# Mutating a minibinder against a DUF2794 domain

The target was a DUF2794 domain-containing protein from Alphaproteobacteria.

Target sequence: MVNLITLKGSRHTSHKLLFSKTELTKILNAYSNGVIKDHWRDYAIDQTGKISIFSIFKNSREKATFCITKRRESNKKLERFSLEYRLRTVEVSSNLDKILKRLENMPKLLKN

Starting minibinder: NKLKKMIKEVNKDFAKLYLKFIDGEFNEKLLEKFIKKYSKDFKIEVFYKKDKDKYSFRVYLEPK

Predicted starting complex, target first:
């Protein structure tokens, strides 16, 4: 049996919420500045249902230190990002740049 | 600045690869090619998992 992957007769992926290419590139660039500064080494991207999560790990054996979550509000079809530090929400915005600016400023606070 | 430029290229290529994975156009040869391209300059490991409605990537990236 041959599995044919049909390119887009319809928007089957419209059920998923993904970081766009631009969004993911911005997130990865912000992450990589932390790699250069030796703040962290690995990340994960998880997509399920109507949520995508970019998780940043200071220690591969621990829970994620930061999570950037993209969610869609069902009643308005608006997309919203959140930044979590150790499971506490520290920033929520529809503007990803605001989230990433907050992330950029937080490594100074991580020295302990 | 050379490291910063190199990382930007890594990120651009990975974003493209990730989106192909989600769209179902991913294959392991593309992942191997990506890792091989950058492994001279980085320690890089990639793990991925796809279930019906759940997609995961885990990436380790360290400059050498």
């Amino acid at each position: 049996m041959v599995n044919l992957i049909t390119l887009k007769g319809s928007r089957h992926t419209s059920h998923k919420l993904l970081f766009s290419k631009t969004e993911l590139t911005k997130i990865l660039n912000a992450y990589s500045n932390g790699v250069i500064k030796d703040h962290w080494r690995d990340y994960a991207i998880d997509q399920t249902g109507k949520i995508s999560i970019f998780s940043i790990f200071k220690n591969s054996r621990e829970k994620a230190t930061f999570c950037i979550t993209k969610r869609r509000e069902s009643n308005k079809k608006l997309e919203r990002f959140s930044l979590e530090y150790r499971l506490r929400t520290v920033e929520v915005s529809s503007n990803l740049d605001k989230i990433l600016k907050r992330l950029e400023n937080m490594p100074k606070l991580l020295k302990n | 600045n050379k490291l910063k430029k190199m990382i930007k290229e890594v990120n651009k290529d990975f974003a493209k690869l990730y989106l192909k994975f989600i769209d179902g156009e991913f294959n392991e040869k593309l992942l191997e090619k990506f890792i091989k391209k950058y492994s001279k300059d980085f320690k890089i490991e990639v793990f991925y998992k796809k279930d019906k409605d759940k997609y995961s990537f885990r990436v380790y990236l360290e400059p050498k």

All structures here were computed models of the binder with its target, and all binding outcomes were predicted from them rather than measured.

## The binder's first helix

Step 1 introduced L3E, which was predicted to leave binding about the same. Leu3, at the start of the binder's first helix, had rested on target Ile36, whereas glutamate found no lasting partner. The binder shifted, and its Ile7, Asn11 and Phe14 lost contacts with target Ile36, Asn29 and Leu28, respectively. The hydrophobic contact at position 3 therefore seemed dispensable. The starting design was kept.

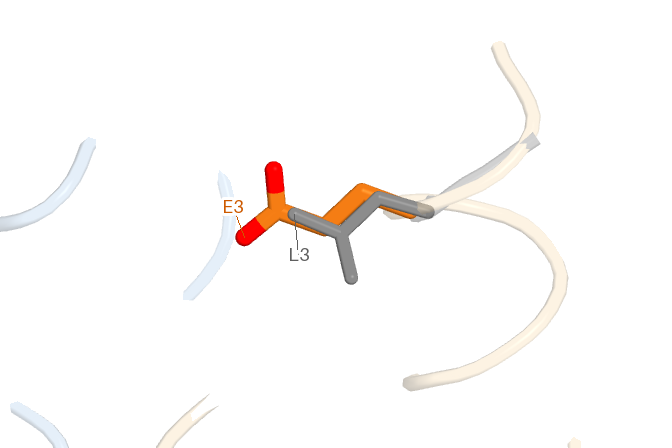
L3E is shown with the old binder laid onto the new pose, the old side chain gray and the new one orange; target residues, blue in close-ups, are too distant to be drawn here. Here and below, any dashes link polar atoms that lie close in one sampled model; only those that persist from model to model count as bonds in the text.

Step 2 paired K8R with D23S, again with no appreciable predicted change. Arginine at helix position 8 only grazed target Asn29, as lysine had. Binder Asp23 had brushed target Lys8 and Thr13, and the shorter serine made no persistent contact. Little was given up or added, and neither mutation was retained.

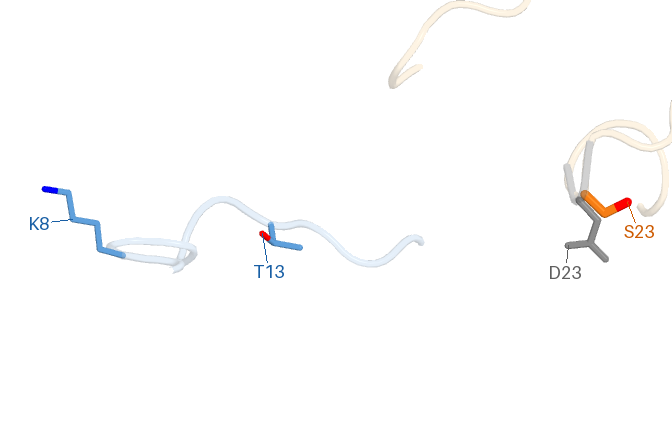
D23S is shown with target Lys8 and Thr13.

In step 3, A15Q and L19Y together were predicted to strengthen binding. Binder Ala15 had scarcely reached Leu24, Thr25 and Leu28 on the target's helix. The longer glutamine packed against them and hydrogen-bonded to Thr25. One turn along, Leu19 had leaned on target Lys21; tyrosine kept that contact, added Leu24 and hydrogen-bonded to the backbone of target Phe19, Ser20 and Lys21.

Both new side chains offered more reach and a polar tip, which plausibly suited this mixed surface, although their contributions could not be separated. Binder Asn11 lost its hydrogen bond to target Asn29. The double mutant became the best design so far.

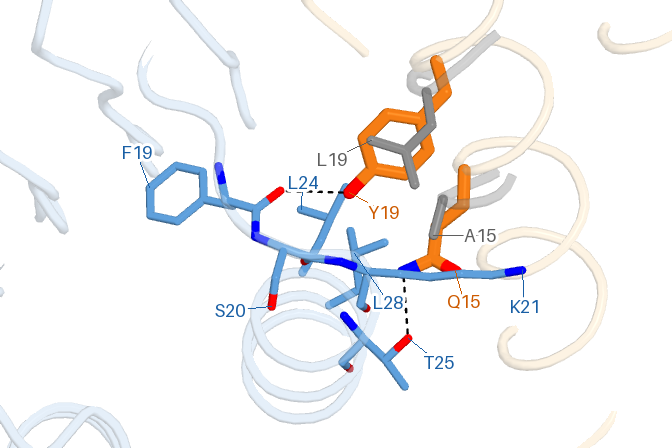
A15Q and L19Y are shown with target Phe19, Ser20, Lys21, Leu24, Thr25 and Leu28.

## The paired strands

Step 4 combined V59F and Y60Q in the binder's second strand, for a large predicted loss. This strand paired with a target strand through backbone hydrogen bonds. Phenylalanine preserved Val59's backbone bond and packing with target Tyr43, while glutamine kept Tyr60's contact with target Asp42 but not with Arg41. Binder Leu61 also lost its backbone bond to Arg41, and Phe14 came away from target Leu28.

A bulky ring at 59 may have crowded the interface, or losing the ring at 60 may have loosened the strand's end. Both mutations were discarded.

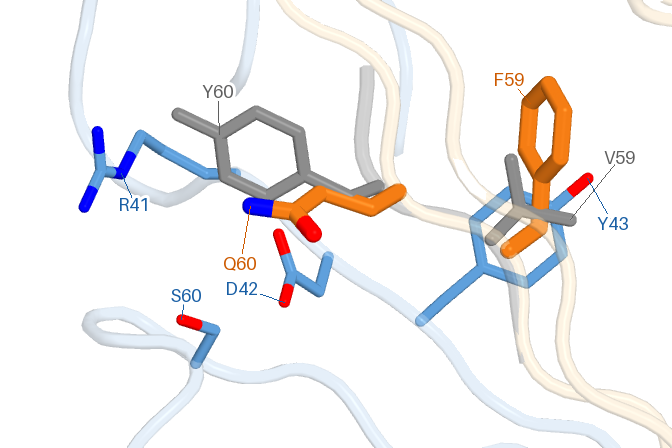
V59F and Y60Q are shown with target Arg41, Asp42, Tyr43 and Ser60.

R58Q, on the same strand, was predicted to weaken binding in step 5. Binder Arg58 had formed a salt bridge with target Asp42, packed on target Ala44 and Phe57, and hydrogen-bonded to the backbone of target Ser60. Glutamine retained only the Ala44 contact. Being shorter and neutral, it probably lacked both the reach and the charge this site favored, so arginine stayed.

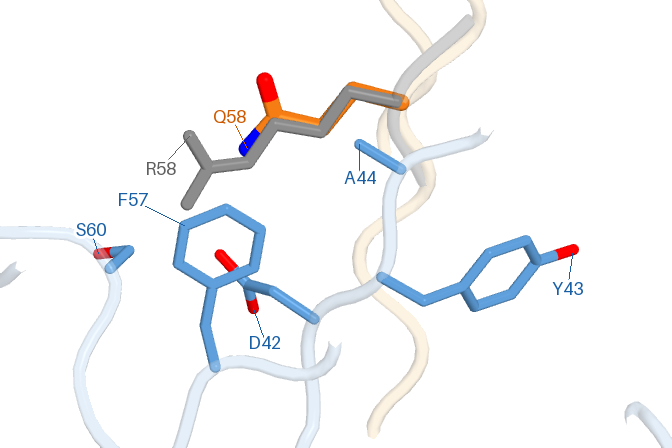
R58Q is shown with target Asp42, Tyr43, Ala44, Phe57 and Ser60.

## The helix face and the neighboring strand

Step 6 brought a predicted gain with F14L. Phe14, midway along the binder's helix, had packed against target Leu28, Tyr43 and Ile45. Leucine made only glancing contact with Tyr43, and binder Gln15 lost its packing on Leu28. The contacts did not explain the gain, though a smaller hydrophobic residue may have fitted more comfortably where the target's helix and strand met. F14L joined the best design so far.

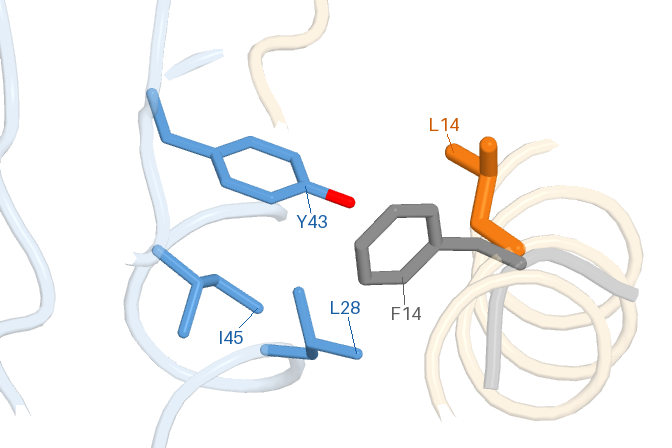
F14L is shown with target Leu28, Tyr43 and Ile45.

With K4R in step 7, predicted binding hardly moved. Near the start of the helix, arginine lay against target Ile36 as lysine had and added a hydrogen bond to target Asn33. Binder Arg58 also gained packing on target Asp42. A hydrogen bond at the rim may have been worth little against competition from water, and the mutation was not kept.

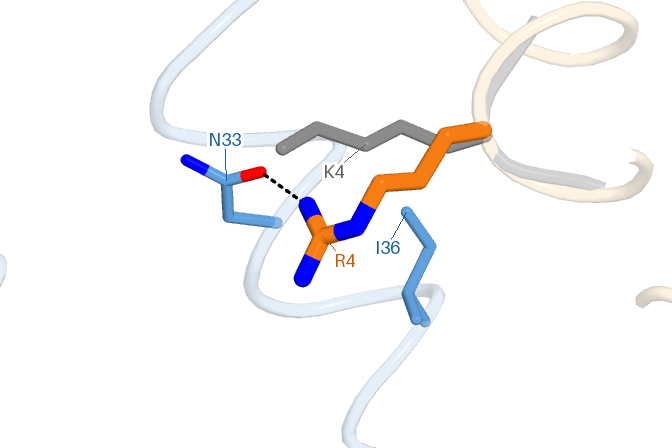
K4R is shown with target Asn33 and Ile36.

Step 8 made K4E in the helix and Y60F in the strand, and the pair was predicted to weaken binding. Glutamate still packed on target Ile36, and phenylalanine still packed on target Arg41 and Asp42. These unchanged contacts left it unclear whether the charge reversal, the missing hydroxyl or both were responsible. Neither mutation went forward.

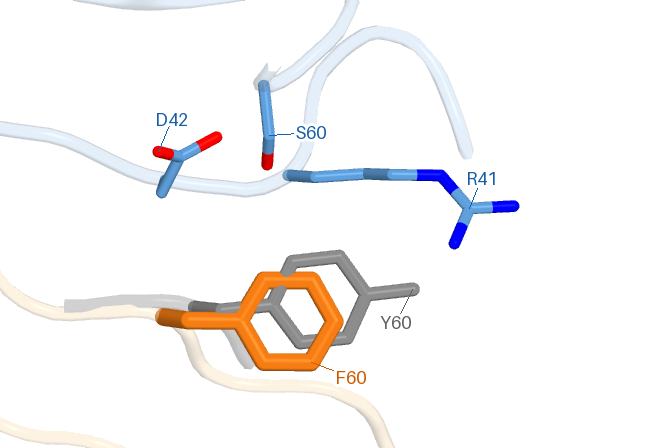
Y60F is shown with target Arg41, Asp42 and Ser60.

## Along the binder's second strand

R58N and V59Y, in step 9, were predicted to weaken binding sharply and were dropped. Like glutamine before it, asparagine at 58 kept only target Ala44, giving up the Asp42 salt bridge and the contacts with target Phe57 and Ser60. Tyrosine at 59 maintained valine's backbone bond and packing with target Tyr43, but binder Pro63 left target Val35.

The result agreed with a need for arginine at 58. It was also another large predicted loss involving an aromatic residue at 59, though neither ring was tested alone.

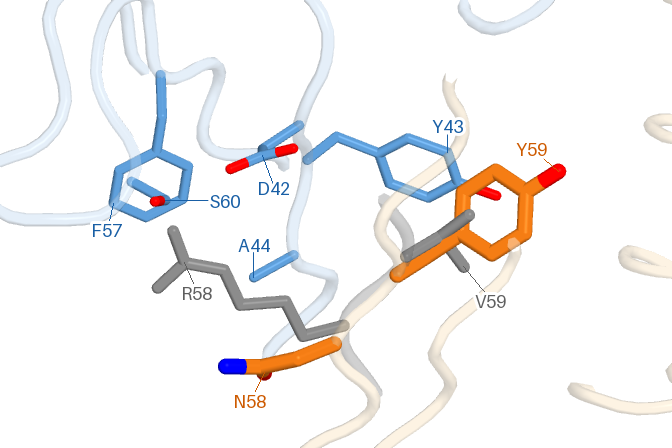
R58N and V59Y are shown with target Asp42, Tyr43, Ala44, Phe57 and Ser60.

Step 10 tested Y55F and also gave a large predicted loss. Near the start of the strand, binder Tyr55 had hydrogen-bonded to target Lys16. Phenylalanine kept the packing on Lys16 and the backbone bond to target Gln47, but lacked the hydroxyl. Binder Arg58 also lost its bond to the backbone of target Ser60. A wholly nonpolar ring may have been a poor neighbor for the charged lysine, although the contact changes seemed modest for so large an effect. Tyrosine was retained.

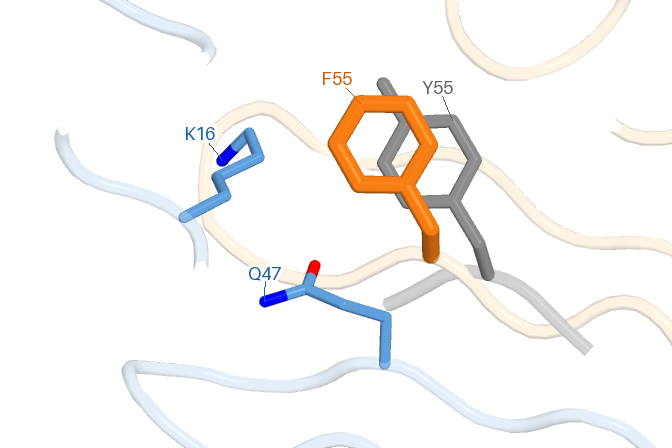
Y55F is shown with target Lys16 and Gln47.

For Y55E in step 11, the prediction was essentially no change. Glutamate replaced tyrosine's hydrogen bond and packing with a salt bridge to target Lys16, and the backbone bond to Gln47 remained. Binder Asp53 gained a backbone hydrogen bond to target Thr48. Position 55 thus appeared to need no ring when it held a suitable polar group. The best design so far stayed as it was.

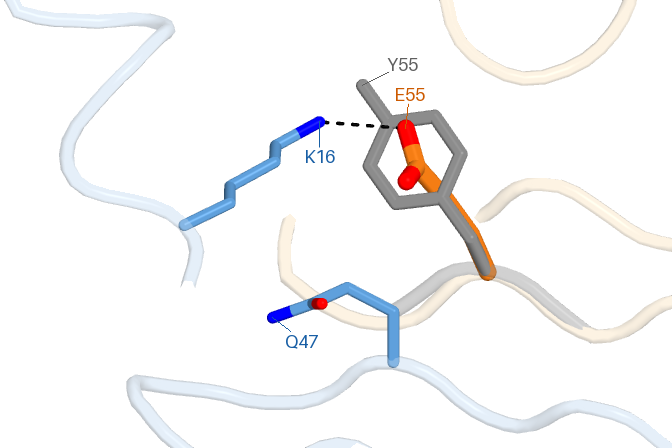
Y55E is shown with target Lys16 and Gln47.

Step 12 changed the strand's far end with E62V and P63G, at a predicted cost to binding. Binder Glu62 had packed on target Arg41, which valine hardly reached, and glycine lost Pro63's contact with target Val35. Binder Tyr60 slipped off Arg41 too. Shorter side chains, a missing negative charge and a more flexible backbone could each have loosened this end. The pair was set aside.

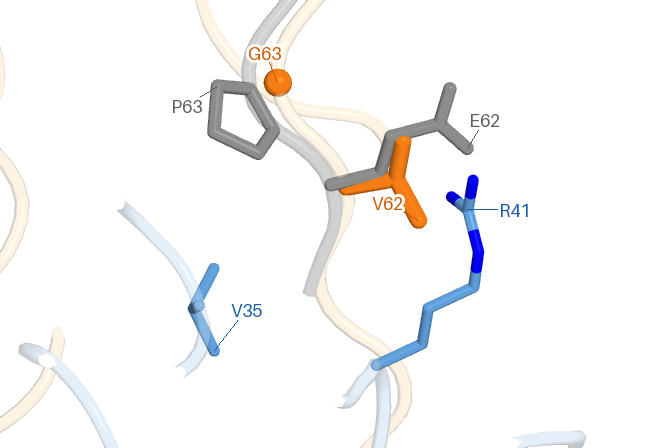
E62V and P63G are shown with target Val35 and Arg41.

## The helix center and the interface margins

N11V, in step 13, was predicted to strengthen binding. Asn11, in the binder's helix, had packed on target Leu28 and hydrogen-bonded to Ser32. Valine gave up that bond but packed against target Leu28, Tyr31 and Ser32, suggesting that this spot favored a compact hydrophobic group over an amide.

Binder Lys8 now packed on Ser32 and hydrogen-bonded to it and to target Asn29, so the serine still had a polar partner. Binder Tyr19 lost its hydrogen bonds to the target backbone. N11V was carried into the best design so far.

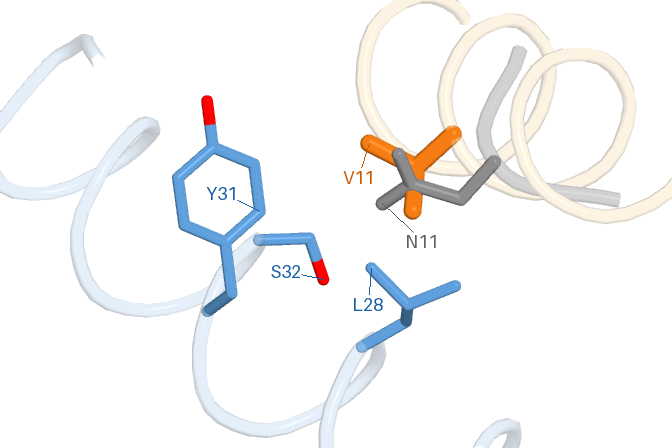
N11V is shown with target Leu28, Tyr31 and Ser32.

Step 14 joined K54Y with Y55K at the start of the strand, leaving predicted binding about level. Binder Lys54 had only skimmed target Gln47 and Thr48, whereas tyrosine packed on and hydrogen-bonded to target Asp46. Tyr55 by then packed on target Lys16 without a hydrogen bond; lysine lost that packing but kept the backbone bond to Gln47. The mutations may have offset each other, or both may have mattered little. Neither was adopted.

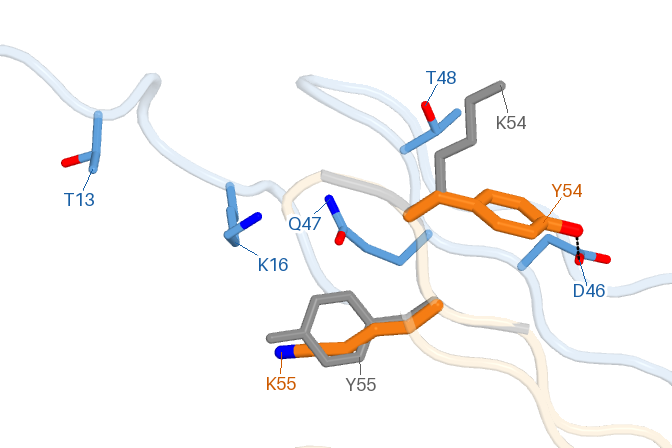
K54Y and Y55K are shown with target Thr13, Lys16, Asp46, Gln47 and Thr48.

The charge reversal E25K made no real predicted difference in step 15. Position 25 lay in a binder loop, where neither glutamate nor lysine held a contact with the target, which probably explained the indifference. Glutamate stayed.

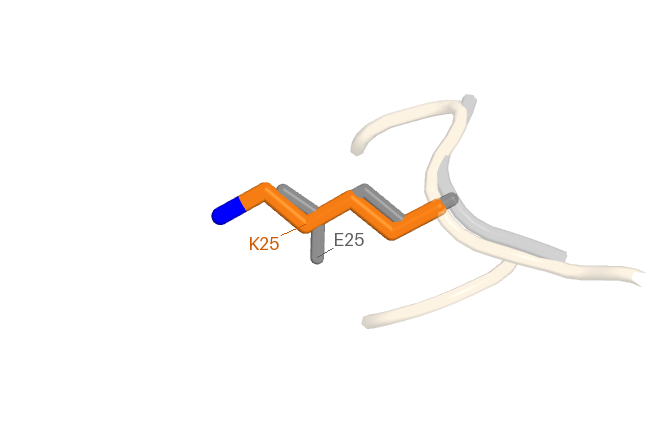
E25K is shown with no target residue near enough to draw.

Step 16 left predicted binding much the same with Y18L. Tyr18 on the binder's helix had spanned target Leu24 and Ile45, and leucine reached only Ile45. The binder shifted: its Tyr55 traded packing on target Lys16 for Gln47, and its Glu62 lost a salt bridge with target Arg41. A smaller hydrophobic residue seemed sufficient at 18, but it offered no advantage and was not kept.

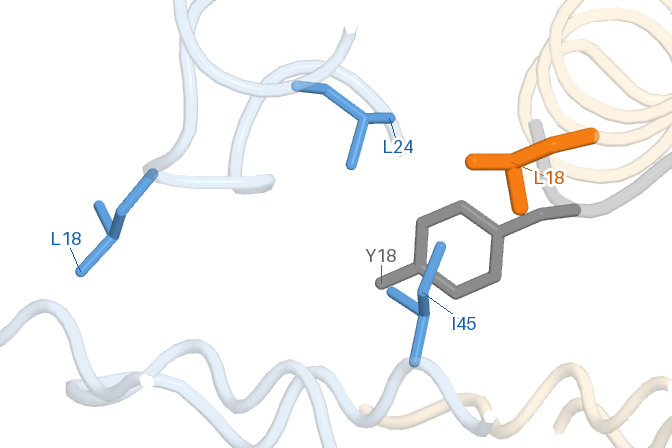
Y18L is shown with target Leu18, Leu24 and Ile45.

In step 17, D53A and K54L were predicted to be roughly neutral. Loop position 53 bonded to target Thr48 through the backbone, an interaction that alanine preserved. Leucine at 54 remained peripheral, just brushing target Asp46, Gln47 and Thr48. Binder Tyr19 regained its hydrogen bonds to the backbone of target Phe19, Ser20 and Lys21, with no evident net benefit. The pair was not taken forward.

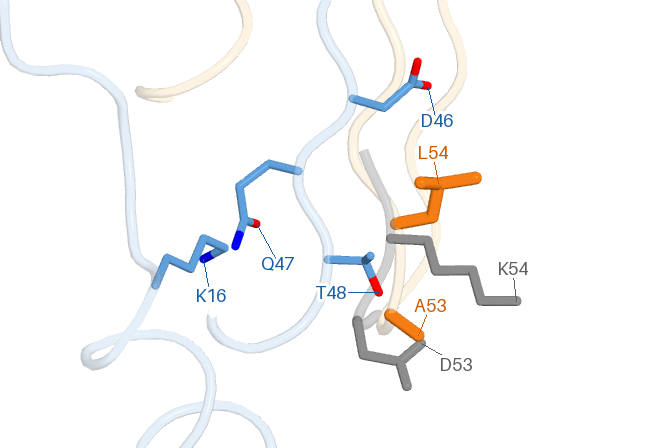
D53A and K54L are shown with target Lys16, Asp46, Gln47 and Thr48.

Step 18 combined I7L and K54F, with neither a clear predicted gain nor a loss. In the helix, leucine kept Ile7's packing on target Val35 and Ile36 but not Ser32. In the strand, phenylalanine packed on target Asp46, where lysine had been marginal. Binder Tyr19 recovered its bonds to the target backbone, while binder Lys8 lost its contacts with target Asn29 and Ser32. These exchanges may have balanced out, and neither mutation was retained.

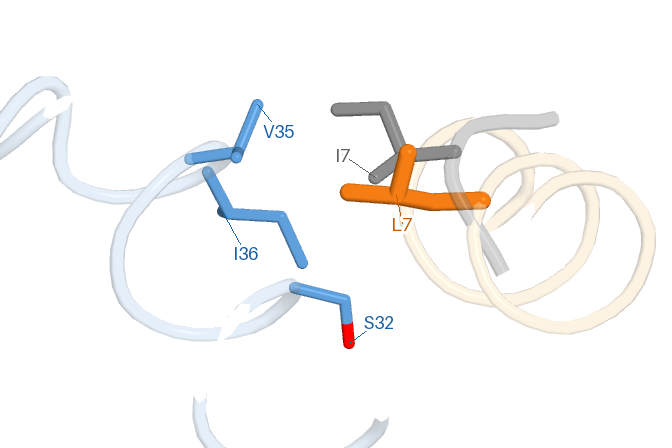
I7L is shown with target Ser32, Val35 and Ile36.

## What the predictions favored

The overall best design came from step 13 and carried N11V, F14L, A15Q and L19Y. It was predicted to bind far more strongly than the starting design, with a confidently modeled interface.

Final minibinder: NKLKKMIKEVVKDLQKLYYKFIDGEFNEKLLEKFIKKYSKDFKIEVFYKKDKDKYSFRVYLEPK

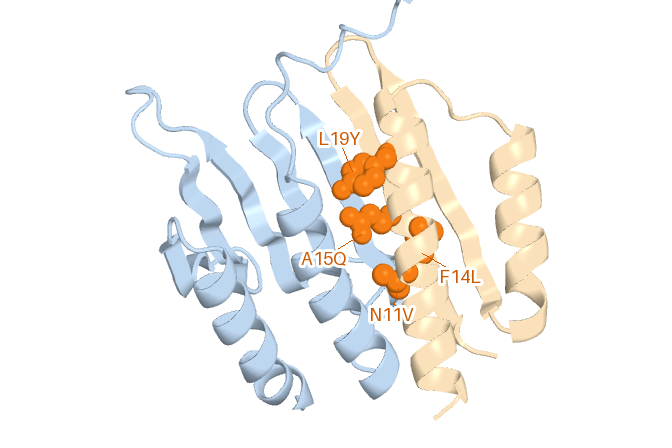
The whole final complex is shown with the target in pale blue, the binder in pale orange and the side chains that differ from the start as orange spheres.

Every retained mutation lay in the binder's first helix. There the predictions favored compact hydrophobic residues: valine at 11, against target Leu28, Tyr31 and Ser32, and leucine rather than phenylalanine at 14. They also favored the longer, polar-tipped pair Gln15 and Tyr19, covering target Lys21, Leu24, Thr25 and Leu28. Hydrophobic residues at 7 and 18 supplied further packing, with leucine tolerated at both, and binder Lys8 hydrogen-bonded to target Asn29, Ser32 and Asn33.

The other half of the interface was the backbone pairing of binder residues 55, 57, 59 and 61 with target Gln47, Ile45, Tyr43 and Arg41. Here the predictions favored arginine at 58, opposite target Asp42, and tyrosine or glutamate at 55, beside target Lys16. They also supported keeping binder Val59, Tyr60, Glu62 and Pro63, although these were only ever changed in pairs. Positions 3, 23, 25, 53 and 54 appeared tolerant.

The changes to avoid, by these predictions, were a short neutral residue at 58, phenylalanine at 55 and, less certainly, an aromatic ring at 59, trimming of the strand's end, or K4E together with Y60F. Extra contacts at the rim brought no clear predicted gain; the fit of side chains along the middle of the helix seemed to matter more.